# Minibinder design against a Myxococcota OmpA-like domain protein

The target is an OmpA-like domain-containing protein from Myxococcota, and the sequence used may cover only one domain of it.

Target sequence: MFSRVIAPAPSLSTSSGPRRMLGRLRRTPMTTSLTARPRLRRRTLLGLLGALFSASACGASTPPVAEGEEPLEVELRGNRIVFNHQLQFGHDSAEILEPSFPVLNRICELLGEHEEIFRVQVQGHTSVDGEVQHNQELSAARAEAVAEYLRSQGVTQEVTFQGYGETYPICREETDACNEENRRVEFFVDSR

Starting binder, a 63-residue minibinder with three helices: QPFPPPQEDVLDFAEALRRYRRSGGDAAAVGLTPEEYEQLVEEYQQYFNPPSLEYLERLLDKQ

At the outset, the site has two parts. One centres on the target's loop from Tyr164 to Pro169, with Val128, Val132, Gln136 and Phe188 nearby. The other is the target's N-terminal stretch from Pro18 to Arg26, which meets binder helices 1 and 2.

All structures and binding outcomes here are predictions from modelled interfaces, not measurements. Mutations are always in the binder, and each mutant is compared with the parent sequence, the best design up to that point.

## 1. Asp9Val + Lys62Ile

The interaction made by Asp9Val + Lys62Ile is predicted to lose a great deal of strength against the parent sequence. In the parent, Asp9 in helix 1 forms a salt bridge with target Arg26. Lys62 in helix 3 pairs with target Glu166, lies against Val132 and hydrogen bonds to the backbone of Val128 and Gly130.

The mutant cannot be placed reliably on the target. Branched hydrocarbon side chains can make neither salt bridge, which plausibly explains the loss, though either mutation could be responsible.

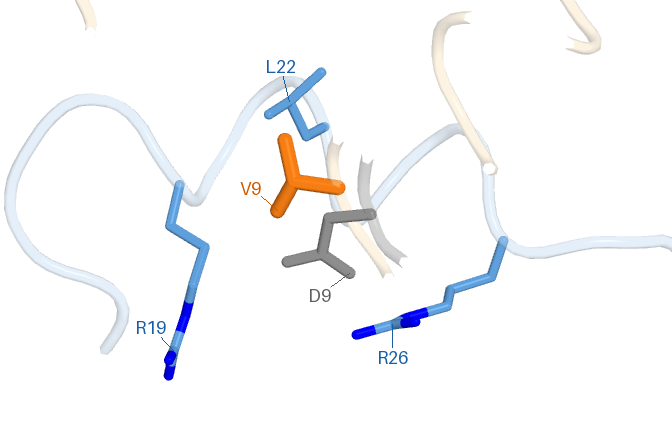
Asp9Val laid onto the parent's pose, with the old side chain in gray, the new one in orange and target Arg19, Leu22 and Arg26 in blue. Throughout, dashed lines are the polar contacts of just the one model drawn; the description keeps to bonds found in a majority of the models.

## 2. Pro2Gly + Pro50Met

For Pro2Gly + Pro50Met, binding probably stays about the same. Position 2, in the binder's N-terminal loop, has no lasting contact with either side chain. Pro50 in helix 3 only grazes target Arg172, whereas the longer methionine rests on target Tyr168.

The binder also moves, losing the contacts of Ala16, Glu43 and Tyr47 with target Leu25, Pro18 and Arg19, respectively. Gains and losses may cancel, and the parent sequence is kept.

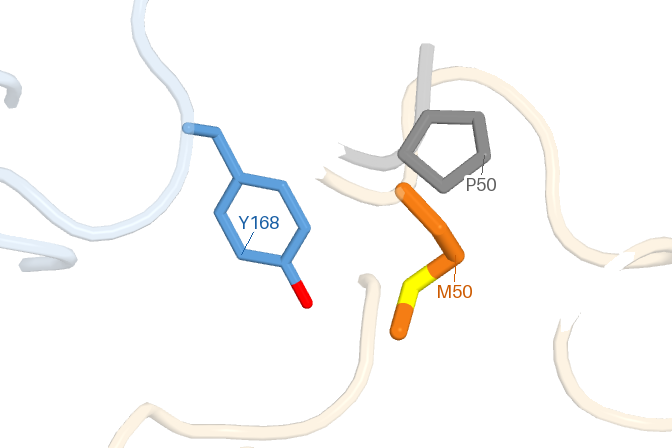
Pro50Met with target Tyr168.

## 3. Asp9Asn + Val10Ala

In Asp9Asn + Val10Ala, predicted recognition of the target is far poorer than in the parent sequence, and no dependable binding mode emerges. Both mutations trim helix 1's contribution. Asparagine keeps the size of Asp9 but lacks the charge that pairs with target Arg26, and alanine removes the two methyl groups with which Val10 can cover target Thr167. Either loss could matter.

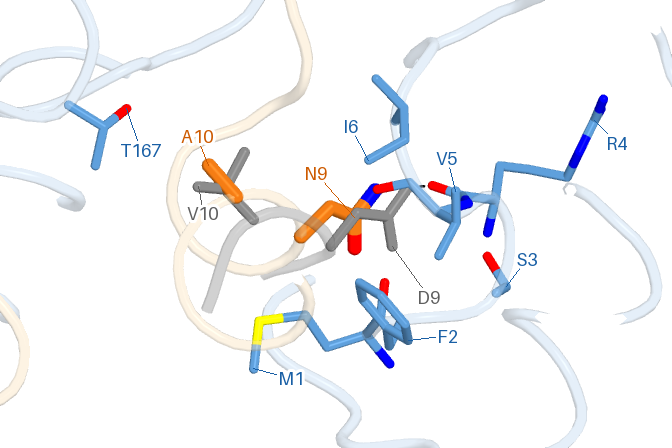
Asp9Asn + Val10Ala with target Met1 to Ile6 and Thr167.

## 4. Pro50Gln + Tyr55Val

Set against the parent sequence, Pro50Gln + Tyr55Val is predicted to be much worse, with no trustworthy placement on the target. Pro50 is peripheral, but Tyr55 in helix 3 lies against target Val128 and Pro169 and hydrogen bonds to the backbone of Glu166. Valine has neither the reach nor the polar group for that role. Since position 50 tolerates methionine in mutant 2, the tyrosine is the likelier cause.

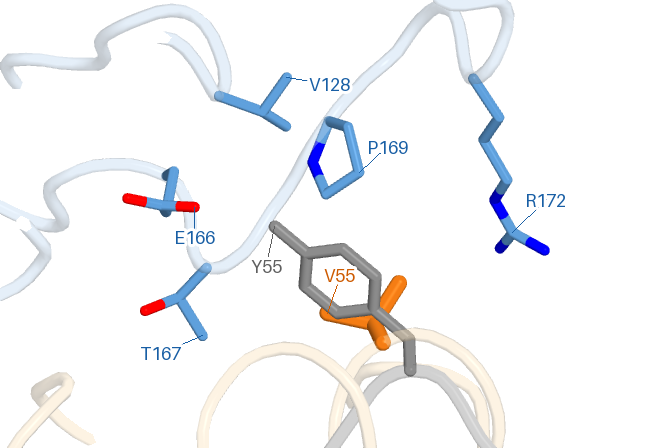
Tyr55Val with target Val128, Glu166, Thr167, Pro169 and Arg172.

## 5. Val10Ile + Tyr55Phe

After Val10Ile + Tyr55Phe, the binder is expected to hold the target far more loosely than the parent sequence does. Although both mutations are conservative, the complex can no longer be modelled with confidence. Phenylalanine keeps the ring of Tyr55 but drops the hydroxyl, its likely link to the backbone of target Glu166. Isoleucine adds a carbon where Val10 meets target Thr167, so crowding is an alternative explanation.

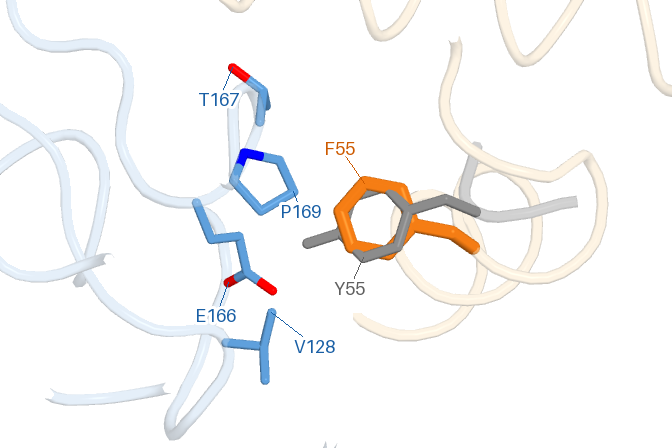
Tyr55Phe with target Val128, Glu166, Thr167 and Pro169.

## 6. Asp12Phe + Leu59Met

The modelled interaction of Asp12Phe + Leu59Met is much weaker than that of the parent sequence, and its geometry is uncertain. Asp12 in helix 1 makes another salt bridge to target Arg26, which a bulky neutral ring cannot replace. Leu59 in helix 3 sits against target Glu166, and the more flexible methionine may fill that space less well. The two effects cannot be separated, and the starting design remains the parent.

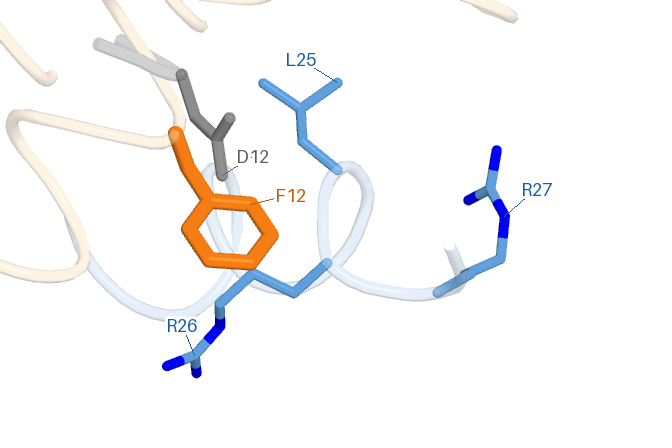
Asp12Phe with target Leu25, Arg26 and Arg27.

## 7. Phe3Pro + Ser52Asp

For Phe3Pro + Ser52Asp, binding probably improves. Ser52 in helix 3 only brushes target Arg172, while aspartate lies against it and forms a salt bridge. In the binder's N-terminal loop, Phe3 rests on target Gln121 and Phe188, whereas proline makes only glancing contact with Gln121, Gln123 and Tyr164.

As the binder resettles, Phe48 meets target Tyr168 and Tyr55 meets target Arg172, while several contacts with target Leu22 and Leu25 disappear. The new charge pair is an appealing explanation, though a stiffer loop could also help. This mutant becomes the parent sequence.

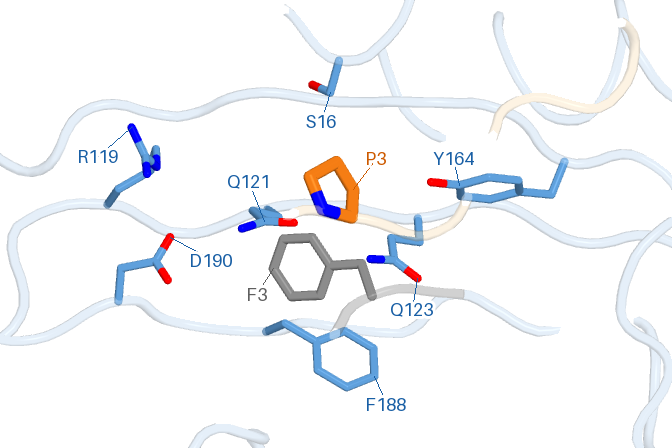
Phe3Pro with target Gln121, Gln123, Tyr164 and Phe188 among the surrounding residues.

## 8. Asp52Asn + Lys62Arg

In Asp52Asn + Lys62Arg, recognition is predicted to be poorer than in the parent sequence. Asn52 still touches target Arg172 but cannot form the salt bridge. Arg62 keeps the lysine's contacts with target Glu166 and Val132, while its backbone hydrogen bond partner changes from target Val128 to Gly130. The missing charge at position 52 is the more evident loss, although the bulkier arginine may contribute.

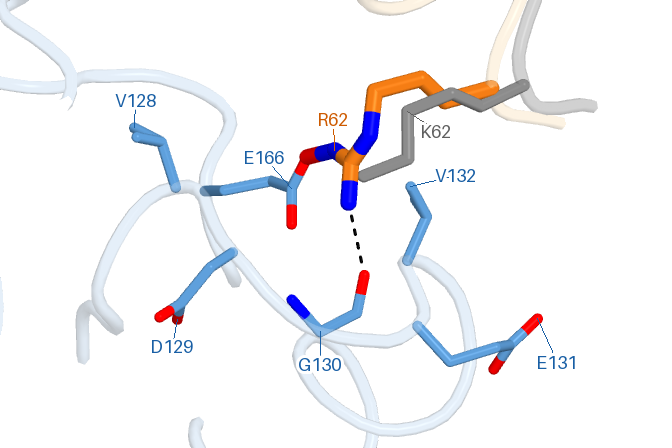
Lys62Arg, with the parent laid onto the mutant's pose, beside target Val128, Gly130, Val132 and Glu166.

## 9. Phe48Val + Tyr55Gln

Compared with the parent sequence, Phe48Val + Tyr55Gln is predicted to be far worse, and no convincing complex forms. Phe48, in the loop before helix 3, contacts target Tyr168, and Tyr55 now spans target Val128, Pro169 and Arg172. Glutamine can hydrogen bond, but neither new side chain offers a broad, flat face. Losing these aromatic surfaces probably undermines the fit.

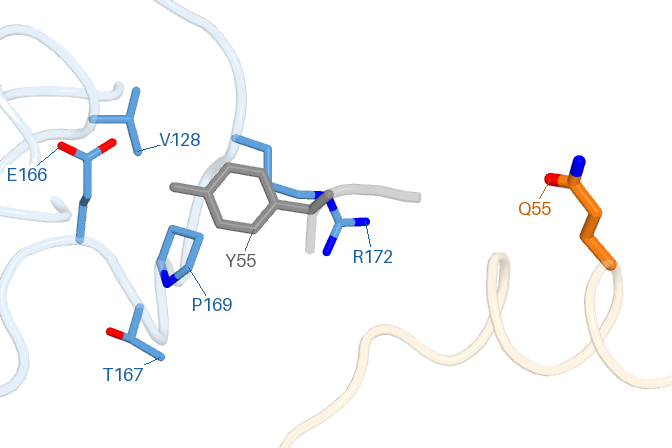
Tyr55Gln laid onto the parent's pose, with target Val128, Glu166, Thr167, Pro169 and Arg172.

## 10. Asp12Ala + Pro51Asp

After Asp12Ala + Pro51Asp, the binder is expected to grip the target more tightly than the parent sequence does. In this parent, Asp12 no longer has a regular target partner, and alanine only skims target Ile6 and Leu22. Position 51 makes no persistent contact before or after.

The binder's placement changes, but the contacts do not explain the gain. Alanine favors helices, and aspartate suits the start of one, so better support for the fold is possible. Both mutations are carried forward.

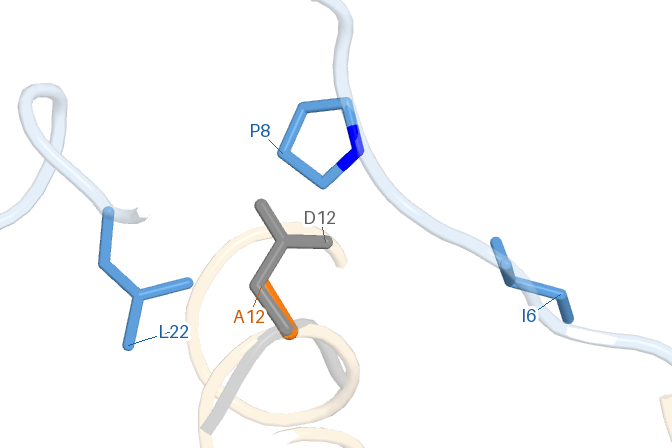
Asp12Ala, with the parent laid onto the mutant's pose, beside target Ile6, Pro8 and Leu22.

## 11. Leu40Ala + Leu59Asn

The interaction made by Leu40Ala + Leu59Asn is computed to be far weaker than the parent sequence's, with no reliable docking arrangement. Leu40 in helix 2 contacts target Leu22, and Leu59 covers target Val132 and Glu166. Alanine is much smaller and asparagine is polar, so both remove nonpolar surface that may support the interface or the binder's own fold.

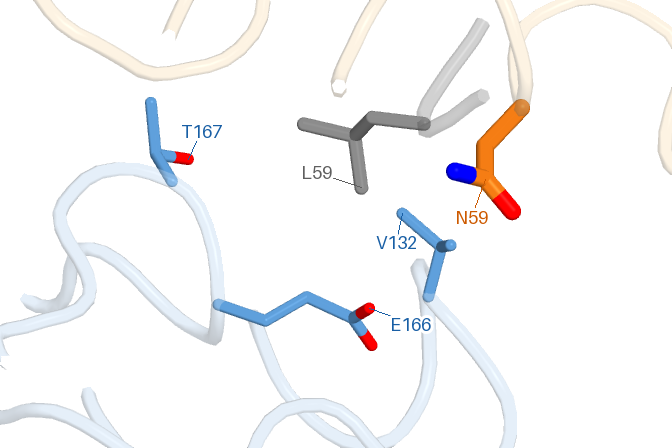
Leu59Asn laid onto the parent's pose, with target Val132, Glu166 and Thr167.

## 12. Tyr37Phe + Leu53Tyr

For Tyr37Phe + Leu53Tyr, binding is likely to improve. Neither position 37 in helix 2 nor position 53 in helix 3 consistently touches the target, before or after. The binder sits somewhat differently, but no contact accounts for the result. Altered packing between its helices is one possibility. This mutant becomes the parent sequence.

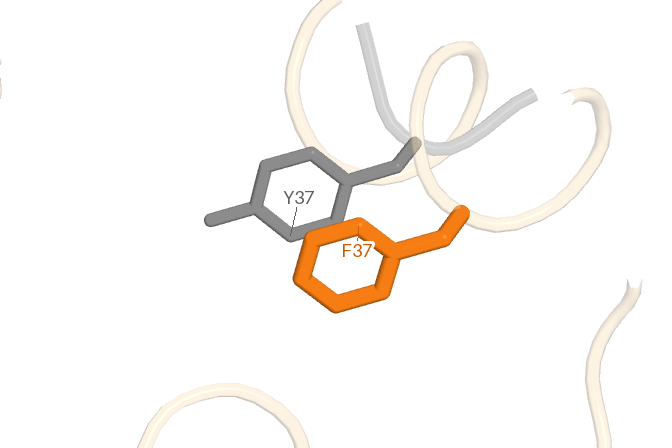
Tyr37Phe, with no target residue near enough to draw.

## 13. Pro4Phe + Ala12Tyr

In Pro4Phe + Ala12Tyr, modelled recognition is poorer than in the parent sequence. Pro4 lies against target Tyr164 and Tyr168, with a backbone hydrogen bond to Tyr164. Phenylalanine keeps these contacts and adds target Gln123 and Phe188, while Tyr12 reaches target Leu22. The binder moves, and its Gln7 trades packing against target Gln136 for Thr167.

The added contacts do not explain the decline. Proline's rigidity may be worth more here than extra surface, or tyrosine may be too large for position 12.

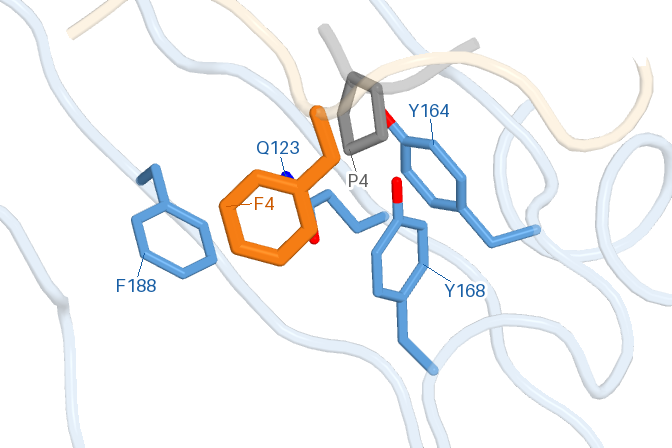
Pro4Phe with target Gln123, Tyr164, Tyr168 and Phe188.

## 14. Gln7Met + Asp52Gln

Relative to the parent sequence, Gln7Met + Asp52Gln is predicted to be roughly equivalent. Methionine in helix 1 gives up the hydrogen bond from Gln7 to target Thr167, keeps contact with Gln136 and adds nonpolar contact with Val132.

Gln52 loses the salt bridge to target Arg172, but the binder adjusts and its Asp51 takes over the pairing. That backup is absent in mutant 8, which may explain why neutralizing position 52 appears costlier there. The parent sequence is kept.

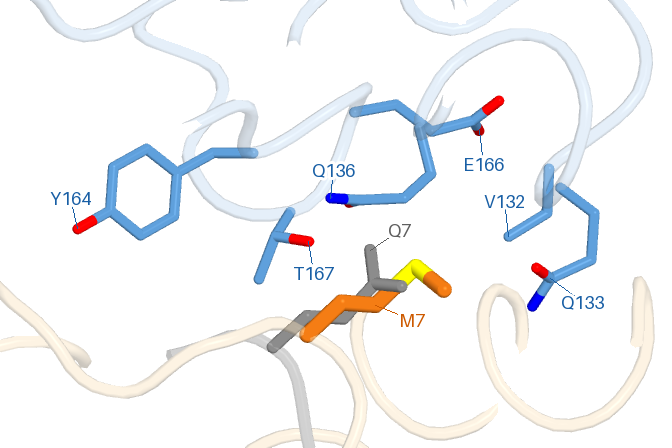
Gln7Met with target Val132, Gln136 and Thr167 among its neighbors.

## 15. Pro4Glu + Glu42Arg

After Pro4Glu + Glu42Arg, the binder is predicted to hold on much more loosely than the parent sequence does. Glu4 keeps the proline's contacts and adds a hydrogen bond to target Gln123. Position 42 in helix 2 stays clear of the target.

In the altered arrangement, binder Gln1 loses its backbone hydrogen bonds to target Gln121 and Asp190, and binder Tyr47 leaves target Tyr168. New contacts with target Met21, Arg24 and Thr167 apparently do not compensate. As in mutant 13, replacing Pro4 may loosen the N-terminal loop, though the charge reversal at position 42 could also matter.

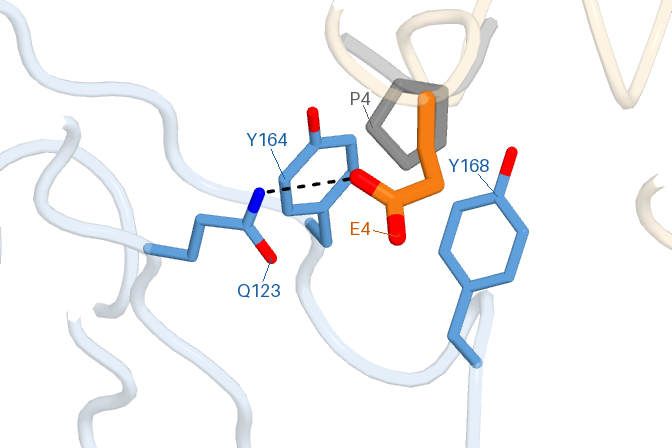
Pro4Glu with target Gln123, Tyr164 and Tyr168.

## 16. Glu36Leu + Arg58Leu

The interaction made by Glu36Leu + Arg58Leu is predicted to lose strength against the parent sequence. Position 36 in helix 2 has no regular partner either way, and leucine at 58 in helix 3 loses the arginine's faint contact with target Arg172. The binder shifts, but these contacts explain little. Replacing charged residues with leucines that find no target partner may be unfavorable in itself.

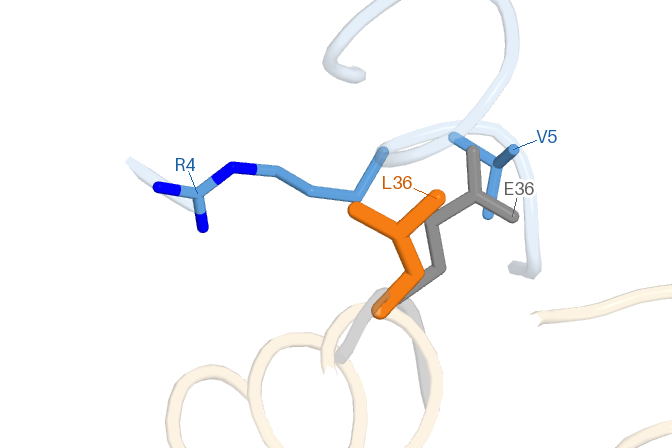
Glu36Leu, with the parent laid onto the mutant's pose, beside target Arg4 and Val5.

## The resulting design

The best design is mutant 12, which carries Phe3Pro + Asp12Ala + Tyr37Phe + Pro51Asp + Ser52Asp + Leu53Tyr. It is predicted to bind far better than the starting design, with a confidently modelled interface.

Final sequence: QPPPPPQEDVLAFAEALRRYRRSGGDAAAVGLTPEEFEQLVEEYQQYFNPDDYEYLERLLDKQ

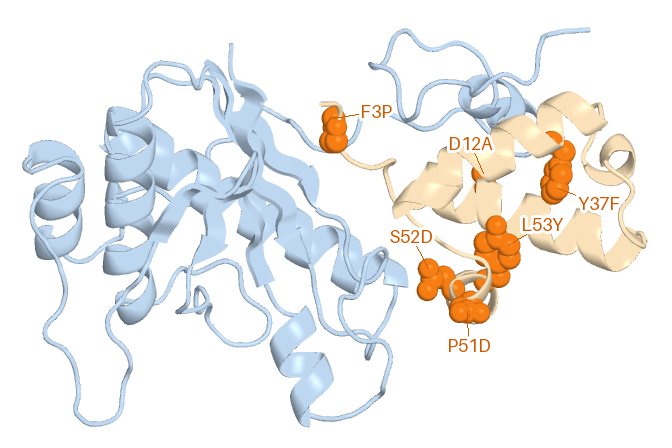
The final complex, with the target in pale blue, the binder in pale orange and side chains that differ from the start as orange spheres.

## What the target wants from a binder

The predictions favor a binder centred on target Tyr164 to Arg172 and the nearby Val128 to Gln136. Steady contacts with the target's N-terminal stretch drop out along the way. Because all mutations come in pairs, individual preferences remain inferences.

Helix 3 carries much of the interface. It appears to need tyrosine at 55, offering both a ring and a hydroxyl, and leucine at 59 against target Val132. Lysine at 62 suits target Glu166 and the backbone near Val128, and an acidic residue at 52 or 51 suits target Arg172. Just before this helix, the aromatic Tyr47 and Phe48 cover target Tyr168.

At the binder's N-terminus, the models favor Pro4 and Pro5 along target Tyr164 and Tyr168, with Gln1 hydrogen bonding to target Asn79, Gln121 and Asp190. A compact valine at 10 fits target Thr167, while position 7 seems to accept glutamine or methionine.

The predictions argue against replacing Pro4 or Tyr55, shrinking the nonpolar contact residues, putting a large ring at position 12, or leaving target Arg172 without an acidic partner. Extra contacts alone do not ensure better predicted binding, and positions away from the interface can still matter.